How does a protein grip a surface that mixes greasy side chains, bare backbone and positive charge? That was the problem posed by this site on an anti-sigma factor antagonist from an Armatimonadota bacterium, where glycines, leucines and isoleucines lie alongside lysine and arginine.

The target: MNLRVEVDRDMPSPEMVIVRVEGEVDVYTSPRLKQEIVEQLNDGKTRIIVDLNSVEYLDSTALGVLIGGLKRARERGGDLQLICNNARILRIFEITGLTRIFQIHRSREEALAAPR

The starting binder, a nanobody: QVQLQESGGGLVQPGGSLRLSCAASGLTSPLAVMGWFRQAPGKEREFVAMIIRLVVYTDYADSVKGRFTISRDNGKNTVYLQMDSLKPEDTAVYYCAAREEPTLEWYRPEEYDSWGQGTQVTVSS

Structure prediction before any mutation:
Amino acid sequence: MNLRVEVDRDMPSPEMVIVRVEGEVDVYTSPRLKQEIVEQLNDGKTRIIVDLNSVEYLDSTALGVLIGGLKRARERGGDLQLICNNARILRIFEITGLTRIFQIHRSREEALAAPR
Amino acid sequence: QVQLQESGGGLVQPGGSLRLSCAASGLTSPLAVMGWFRQAPGKEREFVAMIIRLVVYTDYADSVKGRFTISRDNGKNTVYLQMDSLKPEDTAVYYCAAREEPTLEWYRPEEYDSWGQGTQVTVSS
């Protein structure tokens, strides 16, 4: 049950942040990801980008944390977007229909180039 | 088509508890949203609680948070609303609602495709 969460604030604009997640996100580790998302929103970040490229496992609790983070961001006039190029993880979003509510980029470069 | 049937309403004293059930049929989406709303006389329907069918996520109106709990019975598509520490202000007709497609606007009654007929909850001495 290993999770690492790293925050990258070296962004083109001050409202943006990338939250990089590594390892497994499940019922035991997801509170750490939730806490980080909430902290970034409280710090005034309105565009949060969660990088899932190093995530090995996501369960239904992890999906709930991401949905809750998106809701919190949208309540503040912002957004929560994803980076994911792992086909197995992307499949989870496709099967559940989450691709209809999340904007998912394939790379950091793609995410930073996208309009708001 | 999606059909919803509420049960479990009734008369209860302040501080008491009730458990509402909503039996659903016809839901197919893993991200279907099931919600409870309530309507007091002369007021608009207001959001109470929601659960996503197969993802671990719930949300509550501030007025019921800590007192009400939404849950589900896997495999039967039944959603429950456990209502504890009931107050006279909780008196209303309680409705179950469902939406097949994902939404972030689950607090808005307009987002829901299907509704039950409602069950009366009365909190009175």

Every structure and binding effect described here, however plausible, was computed and not measured. Numbering runs sequentially along each chain. All swaps were in the nanobody's binding loops, CDR1 to CDR3, and each step was compared with the working design, the best one so far.

## Step 1: Positions 57 and 104

Swapping tyrosine 57 to phenylalanine and leucine 104 to methionine improved the modelled interface, and both were kept. In CDR2, the ring at 57 traded the target's Gly64 for Ile67 while staying against Gly68. In CDR3, Leu104 had touched the target's Leu70 and Arg74, whereas methionine reached Ile67, Leu70, Lys71 and Ile101. Better hydrophobic coverage probably helped, though either swap could be responsible.

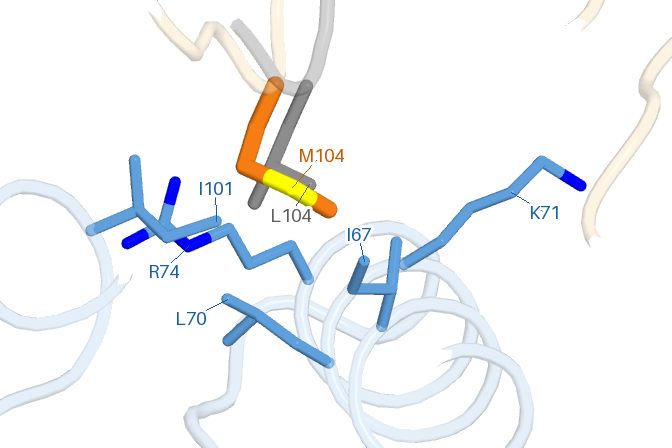
Leucine 104 to methionine, with the old side chain gray, the new one orange, and target Ile67, Leu70, Lys71, Arg74 and Ile101 blue. Each close-up shows one of several predicted models, with close polar atoms joined by dashes; the discussion ignores those that don't recur across predictions.

## Step 2: Positions 102 and 104

Proline 102 to isoleucine with methionine 104 to tyrosine was strongly disfavored by the calculation. No reliable pose emerged. Pro102 had rested on the target's Gly97, and a rigid tyrosine may have fitted poorly where flexible methionine had lain.

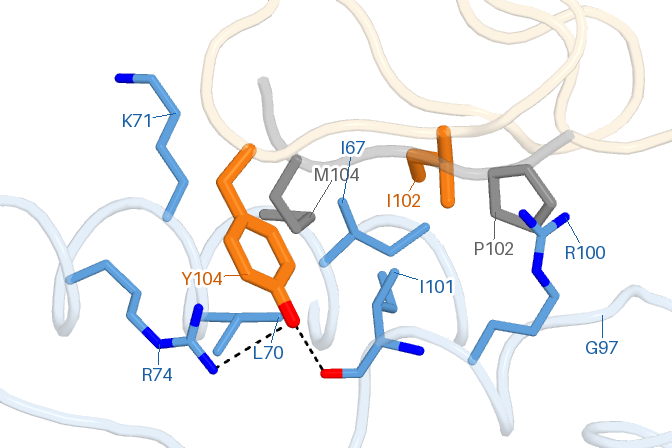
Methionine 104 to tyrosine and proline 102 to isoleucine, near target Leu70, Lys71, Gly97 and Ile101.

## Step 3: Positions 29, 31, 57 and 102

With serine 29 to isoleucine, leucine 31 to valine, phenylalanine 57 to tyrosine and proline 102 to glycine, the modelled interface deteriorated. Val31 gained a backbone hydrogen bond to the target's Thr96, which Ile29 grazed, and the ring at 57 kept its partners. However, position 102 let go of the target's Gly97, and Met104 lost its contact with Ile67. Glycine may have loosened CDR3.

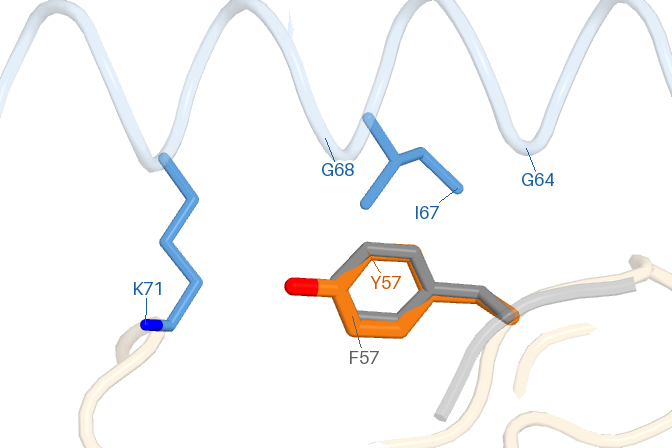
Phenylalanine 57 to tyrosine, beside target Gly64, Ile67, Gly68 and Lys71.

## Step 4: Positions 31 and 102

The calculation favored leucine 31 to asparagine with proline 102 to valine, and both entered the working design. Asn31 gave up leucine's contact with the target's Leu98 but hydrogen-bonded to the backbone of Thr96. Position 102 moved from the target's Gly97 to Leu98 and Ile101, natural partners for a small, greasy valine.

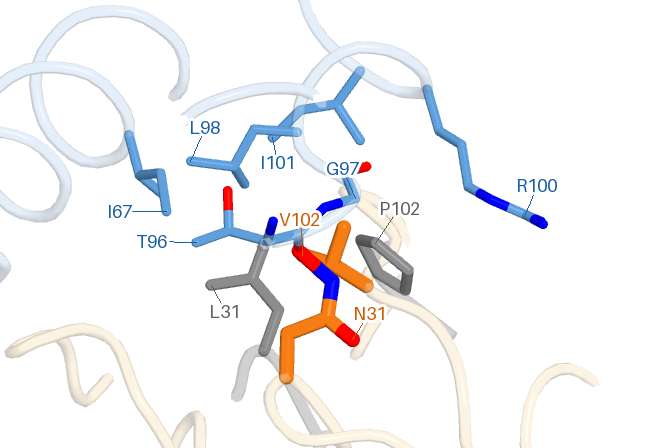
Leucine 31 to asparagine and proline 102 to valine, near target Thr96, Gly97, Leu98 and Ile101.

## Step 5: Positions 31, 56 and 57

After asparagine 31 to glutamine, valine 56 to leucine and phenylalanine 57 to leucine, the modelled interface deteriorated sharply. The binder could not be placed with confidence. Val56 had fitted against the target's Ser60 and Thr61, and Phe57 across Gly64, Ile67 and Gly68. Both positions stayed hydrophobic, so shape may have mattered.

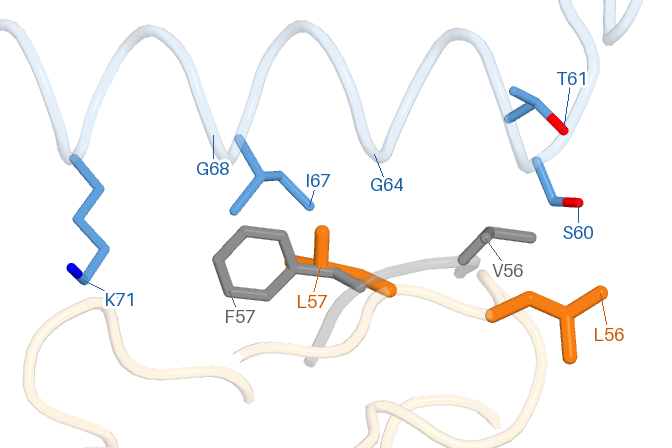
Phenylalanine 57 to leucine and valine 56 to leucine, along target Ser60, Thr61, Gly64, Ile67 and Gly68.

## Step 6: Positions 31, 54 and 102

Asparagine 31 to leucine, leucine 54 to serine and valine 102 to proline were together disfavored by the calculation. Leu31 regained packing but lost the hydrogen bond to the target's Thr96, while Pro102 held the target's Ile101 without Leu98. Position 54 only brushed the target's Ser60 either way, suggesting that the cost lay in undoing step 4.

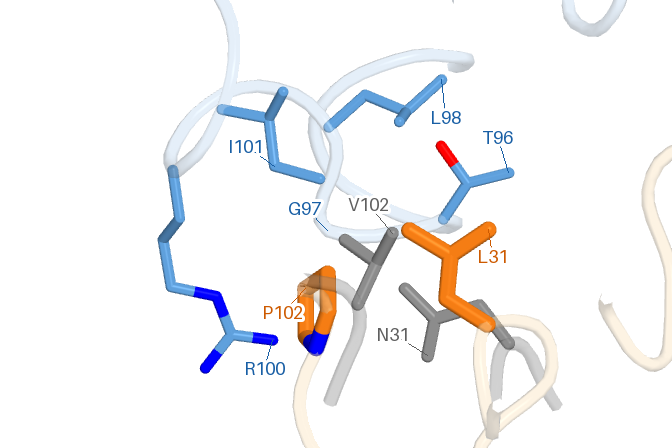
Asparagine 31 to leucine and valine 102 to proline, near target Thr96, Leu98 and Ile101.

## Step 7: Positions 52, 54 and 57

Changing isoleucine 52 to asparagine, leucine 54 to serine and phenylalanine 57 to asparagine made the modelled interface deteriorate badly. There was no trustworthy pose to inspect. Ile52 and Leu54 had made only glancing contacts, so the likeliest cause was replacing the well-packed ring with a small polar amide.

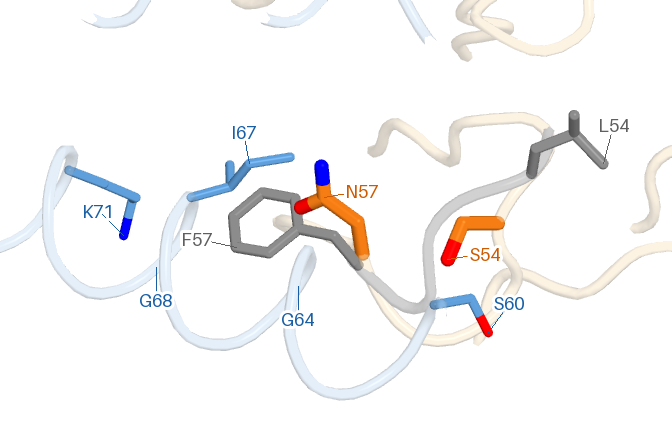
Phenylalanine 57 to asparagine and leucine 54 to serine, laid onto the earlier pose near target Ser60, Gly64, Ile67 and Gly68.

## Step 8: Positions 99 and 101

The calculation disfavored arginine 99 to asparagine with glutamate 101 to glutamine. Position 99 had no lasting target contact in either form. At 101, a salt bridge to the target's Arg100 became a hydrogen bond, and nearby Val102 slipped off the target's Leu98. The binder's Lys65 also came near the target's Lys71, a potentially repulsive pairing.

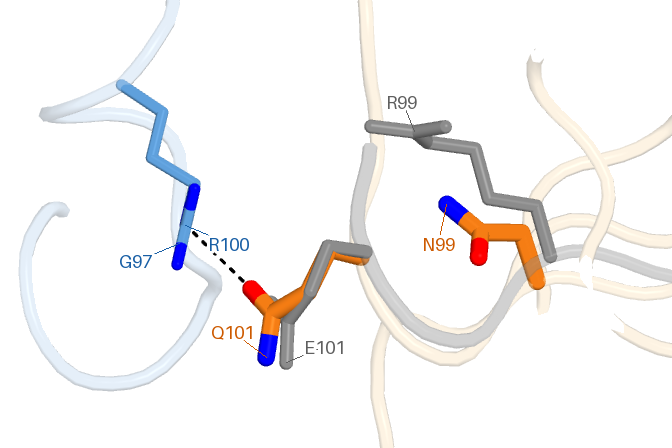
Glutamate 101 to glutamine and arginine 99 to asparagine, with target Gly97 and Arg100.

## Step 9: Positions 31, 57 and 104

Asparagine 31 to histidine, phenylalanine 57 to histidine and methionine 104 to leucine were heavily disfavored by the calculation. The pose became uncertain. Leu104 had been tolerated at the start, which casts suspicion on the histidines: a polar ring may be a poor substitute for phenylalanine against the target's Ile67.

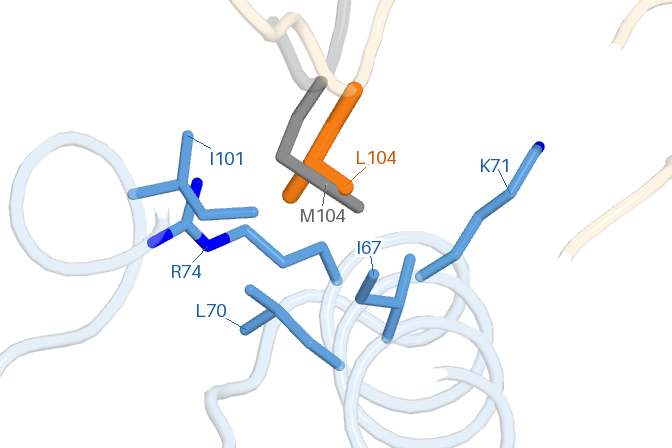
Methionine 104 to leucine, among target Ile67, Leu70, Lys71, Arg74 and Ile101.

## Step 10: Positions 30, 99, 100 and 101

With proline 30 to arginine, arginine 99 to asparagine, glutamate 100 to phenylalanine and glutamate 101 to glutamine, the modelled interface improved, and all four were carried forward. The first three new residues made no stable target contact, and Gln101 lay against the target's Arg100 without the salt bridge. The target's Thr96 lost the binder's Asn31 and gained Val55. These contacts do not explain the gain, although comparison with step 8 points to Arg30, Phe100 or both.

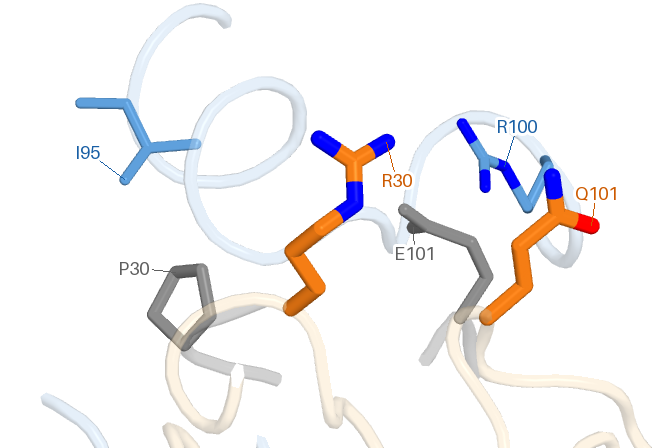
Glutamate 101 to glutamine and proline 30 to arginine, with target Ile95 and Arg100.

## Step 11: Positions 54 and 57

Swapping leucine 54 to lysine and phenylalanine 57 to isoleucine made the modelled interface deteriorate steeply. The pose shifted: position 54 left the target's Thr96, and position 57 abandoned its glycine-rich patch for the target's Leu63 and Thr96. Val56 lost its backbone hydrogen bond to the target's Ser60. The flat ring may have been holding CDR2 in register.

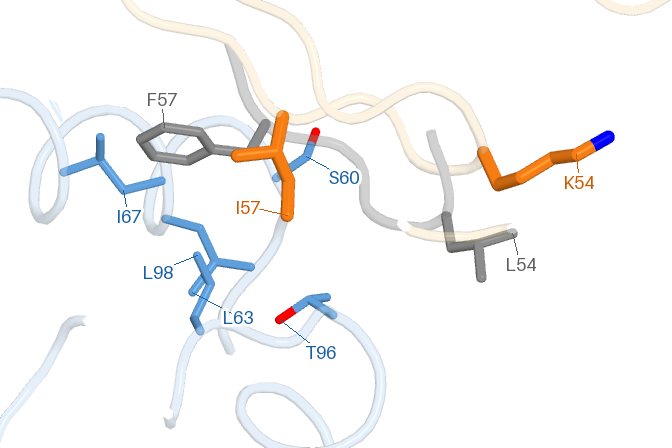
Phenylalanine 57 to isoleucine and leucine 54 to lysine, with the old binder laid onto the new pose near target Leu63, Ile67 and Thr96.

## Step 12: Positions 56 and 101

Valine 56 to alanine with glutamine 101 to glutamate was disfavored by the calculation. Glu101 restored the salt bridge to the target's Arg100 and hydrogen-bonded to Thr99. Ala56 kept its backbone bond but no longer nestled against the target's Ser60 and Thr61, a loss that seemingly outweighed the charge pair.

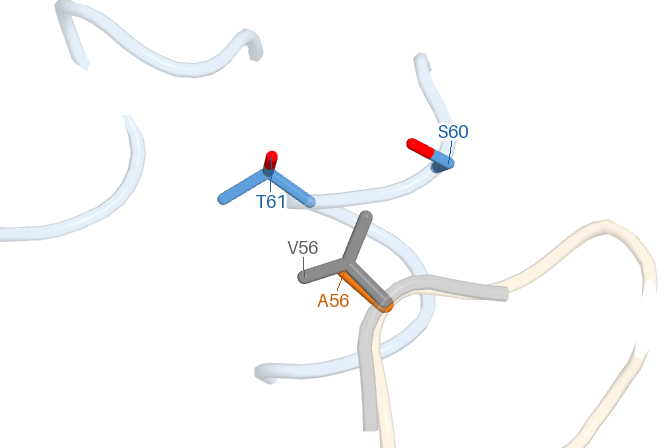
Valine 56 to alanine, beside target Ser60 and Thr61.

## Step 13: Positions 54 and 57

Following leucine 54 to valine and phenylalanine 57 to alanine, the modelled interface deteriorated greatly. Val54 only skimmed the target's Ile95 and Thr96, and Ala57 moved to the target's Leu63. As in step 11, removing the ring came with a shifted pose and the loss of Val56's backbone bond.

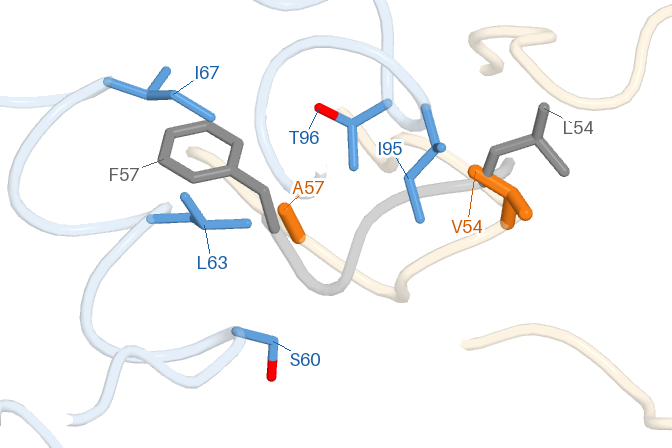
Phenylalanine 57 to alanine and leucine 54 to valine, with the old binder laid onto the new pose near target Leu63, Ile95 and Thr96.

## Step 14: Positions 55, 59 and 104

Valine 55 to leucine, aspartate 59 to asparagine and methionine 104 to glutamate were strongly disfavored by the calculation. No dependable pose was found. The swaps enlarged a residue touching the target's Leu63, removed the charge paired with its Lys71, and put an acid where methionine had met its Leu70 and Ile101. Any could have hurt.

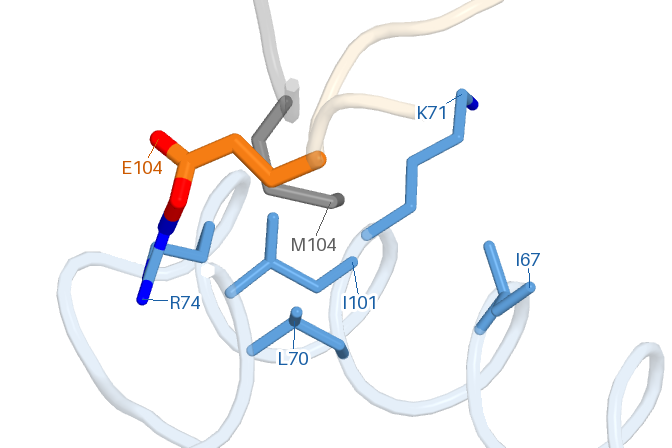
Methionine 104 to glutamate, among target Ile67, Leu70, Lys71, Arg74 and Ile101.

## Step 15: Positions 52, 56 and 57

With isoleucine 52 to aspartate, valine 56 to isoleucine and phenylalanine 57 to tryptophan, the modelled interface deteriorated severely. The binder's placement was unresolved. A charge near the target's Ile67 may have been costly, or the larger residues at 56 and 57 may have crowded the helix.

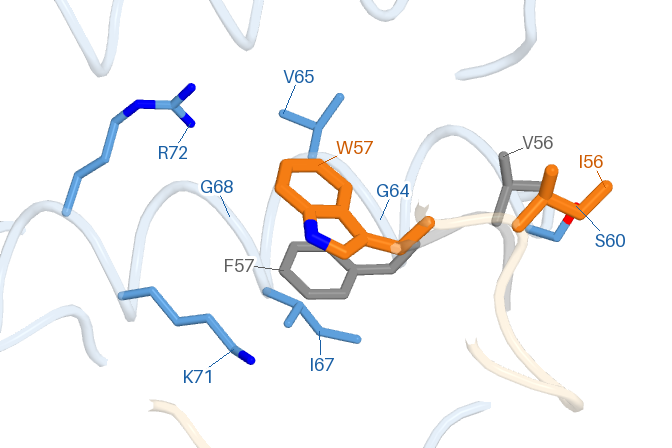
Phenylalanine 57 to tryptophan and valine 56 to isoleucine, along target Ser60, Gly64, Ile67 and Gly68.

## Step 16: Positions 31, 33 and 34

Asparagine 31 to isoleucine, valine 33 to isoleucine and methionine 34 to arginine were favored by the calculation and joined the working design. None of these CDR1 positions consistently touched the target, before or after. Elsewhere, Gln101 gained contact with the target's Gly97 and a hydrogen bond to Thr99, and Val102 formed a backbone hydrogen bond with Gly97, while Val55 and Phe57 shed some packing. The effect was probably indirect, perhaps through repositioning CDR3.

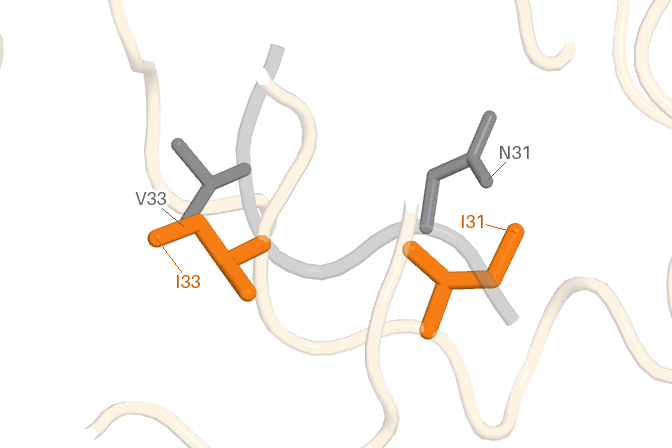
Asparagine 31 to isoleucine and valine 33 to isoleucine, with no target residue close enough to draw.

## Step 17: Positions 54 and 56

Leucine 54 to serine with valine 56 to aspartate was heavily disfavored by the calculation. Ser54 merely grazed the target's Thr96, where leucine had packed. Asp56 hydrogen-bonded to the target's Ser60, but valine's backbone-to-backbone bond and its fit against Ser60 and Thr61 were gone. A polar contact apparently could not replace them.

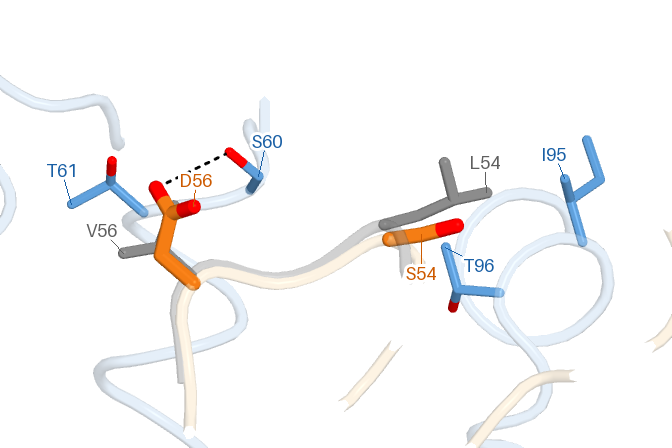
Valine 56 to aspartate and leucine 54 to serine, near target Ser60, Thr61, Ile95 and Thr96.

## What the target wants

The best design came from step 16. Its modelled interface was confidently predicted and greatly improved over the start.

Its sequence: QVQLQESGGGLVQPGGSLRLSCAASGLTSRIAIRGWFRQAPGKEREFVAMIIRLVVFTDYADSVKGRFTISRDNGKNTVYLQMDSLKPEDTAVYYCAANFQVTMEWYRPEEYDSWGQGTQVTVSS

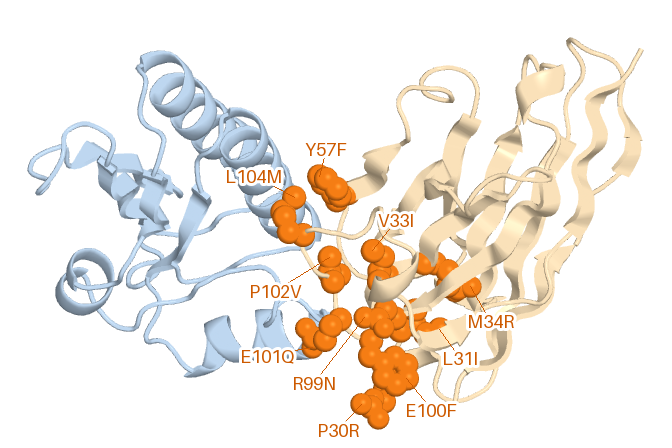
The whole final complex, with the target pale blue, the binder pale orange, and side chains that differ from the start as orange spheres.

In CDR2, the predictions favored phenylalanine at 57 against the target's Ile67 and Gly68, and valine at 56, packed against the target's Ser60 and Thr61 with a backbone bond to Ser60. Hydrophobic Leu54 and Val55 covered the target's Thr96 and Leu63, while Asp59 paired with its Lys71.

In CDR3, they favored a small hydrophobe at 102 on the target's Leu98 and flexible methionine at 104 among its Leu70, Lys71, Arg74 and Ile101. Trp106, never varied, covered the target's Ile67 and Ile101. Polar glutamine served at 101, where a salt bridge proved dispensable.

The predictions argued against replacing Phe57, resizing Val56, or putting polar or charged groups on the hydrophobic contacts. Because swaps always came in groups, these preferences for individual positions remain inferences.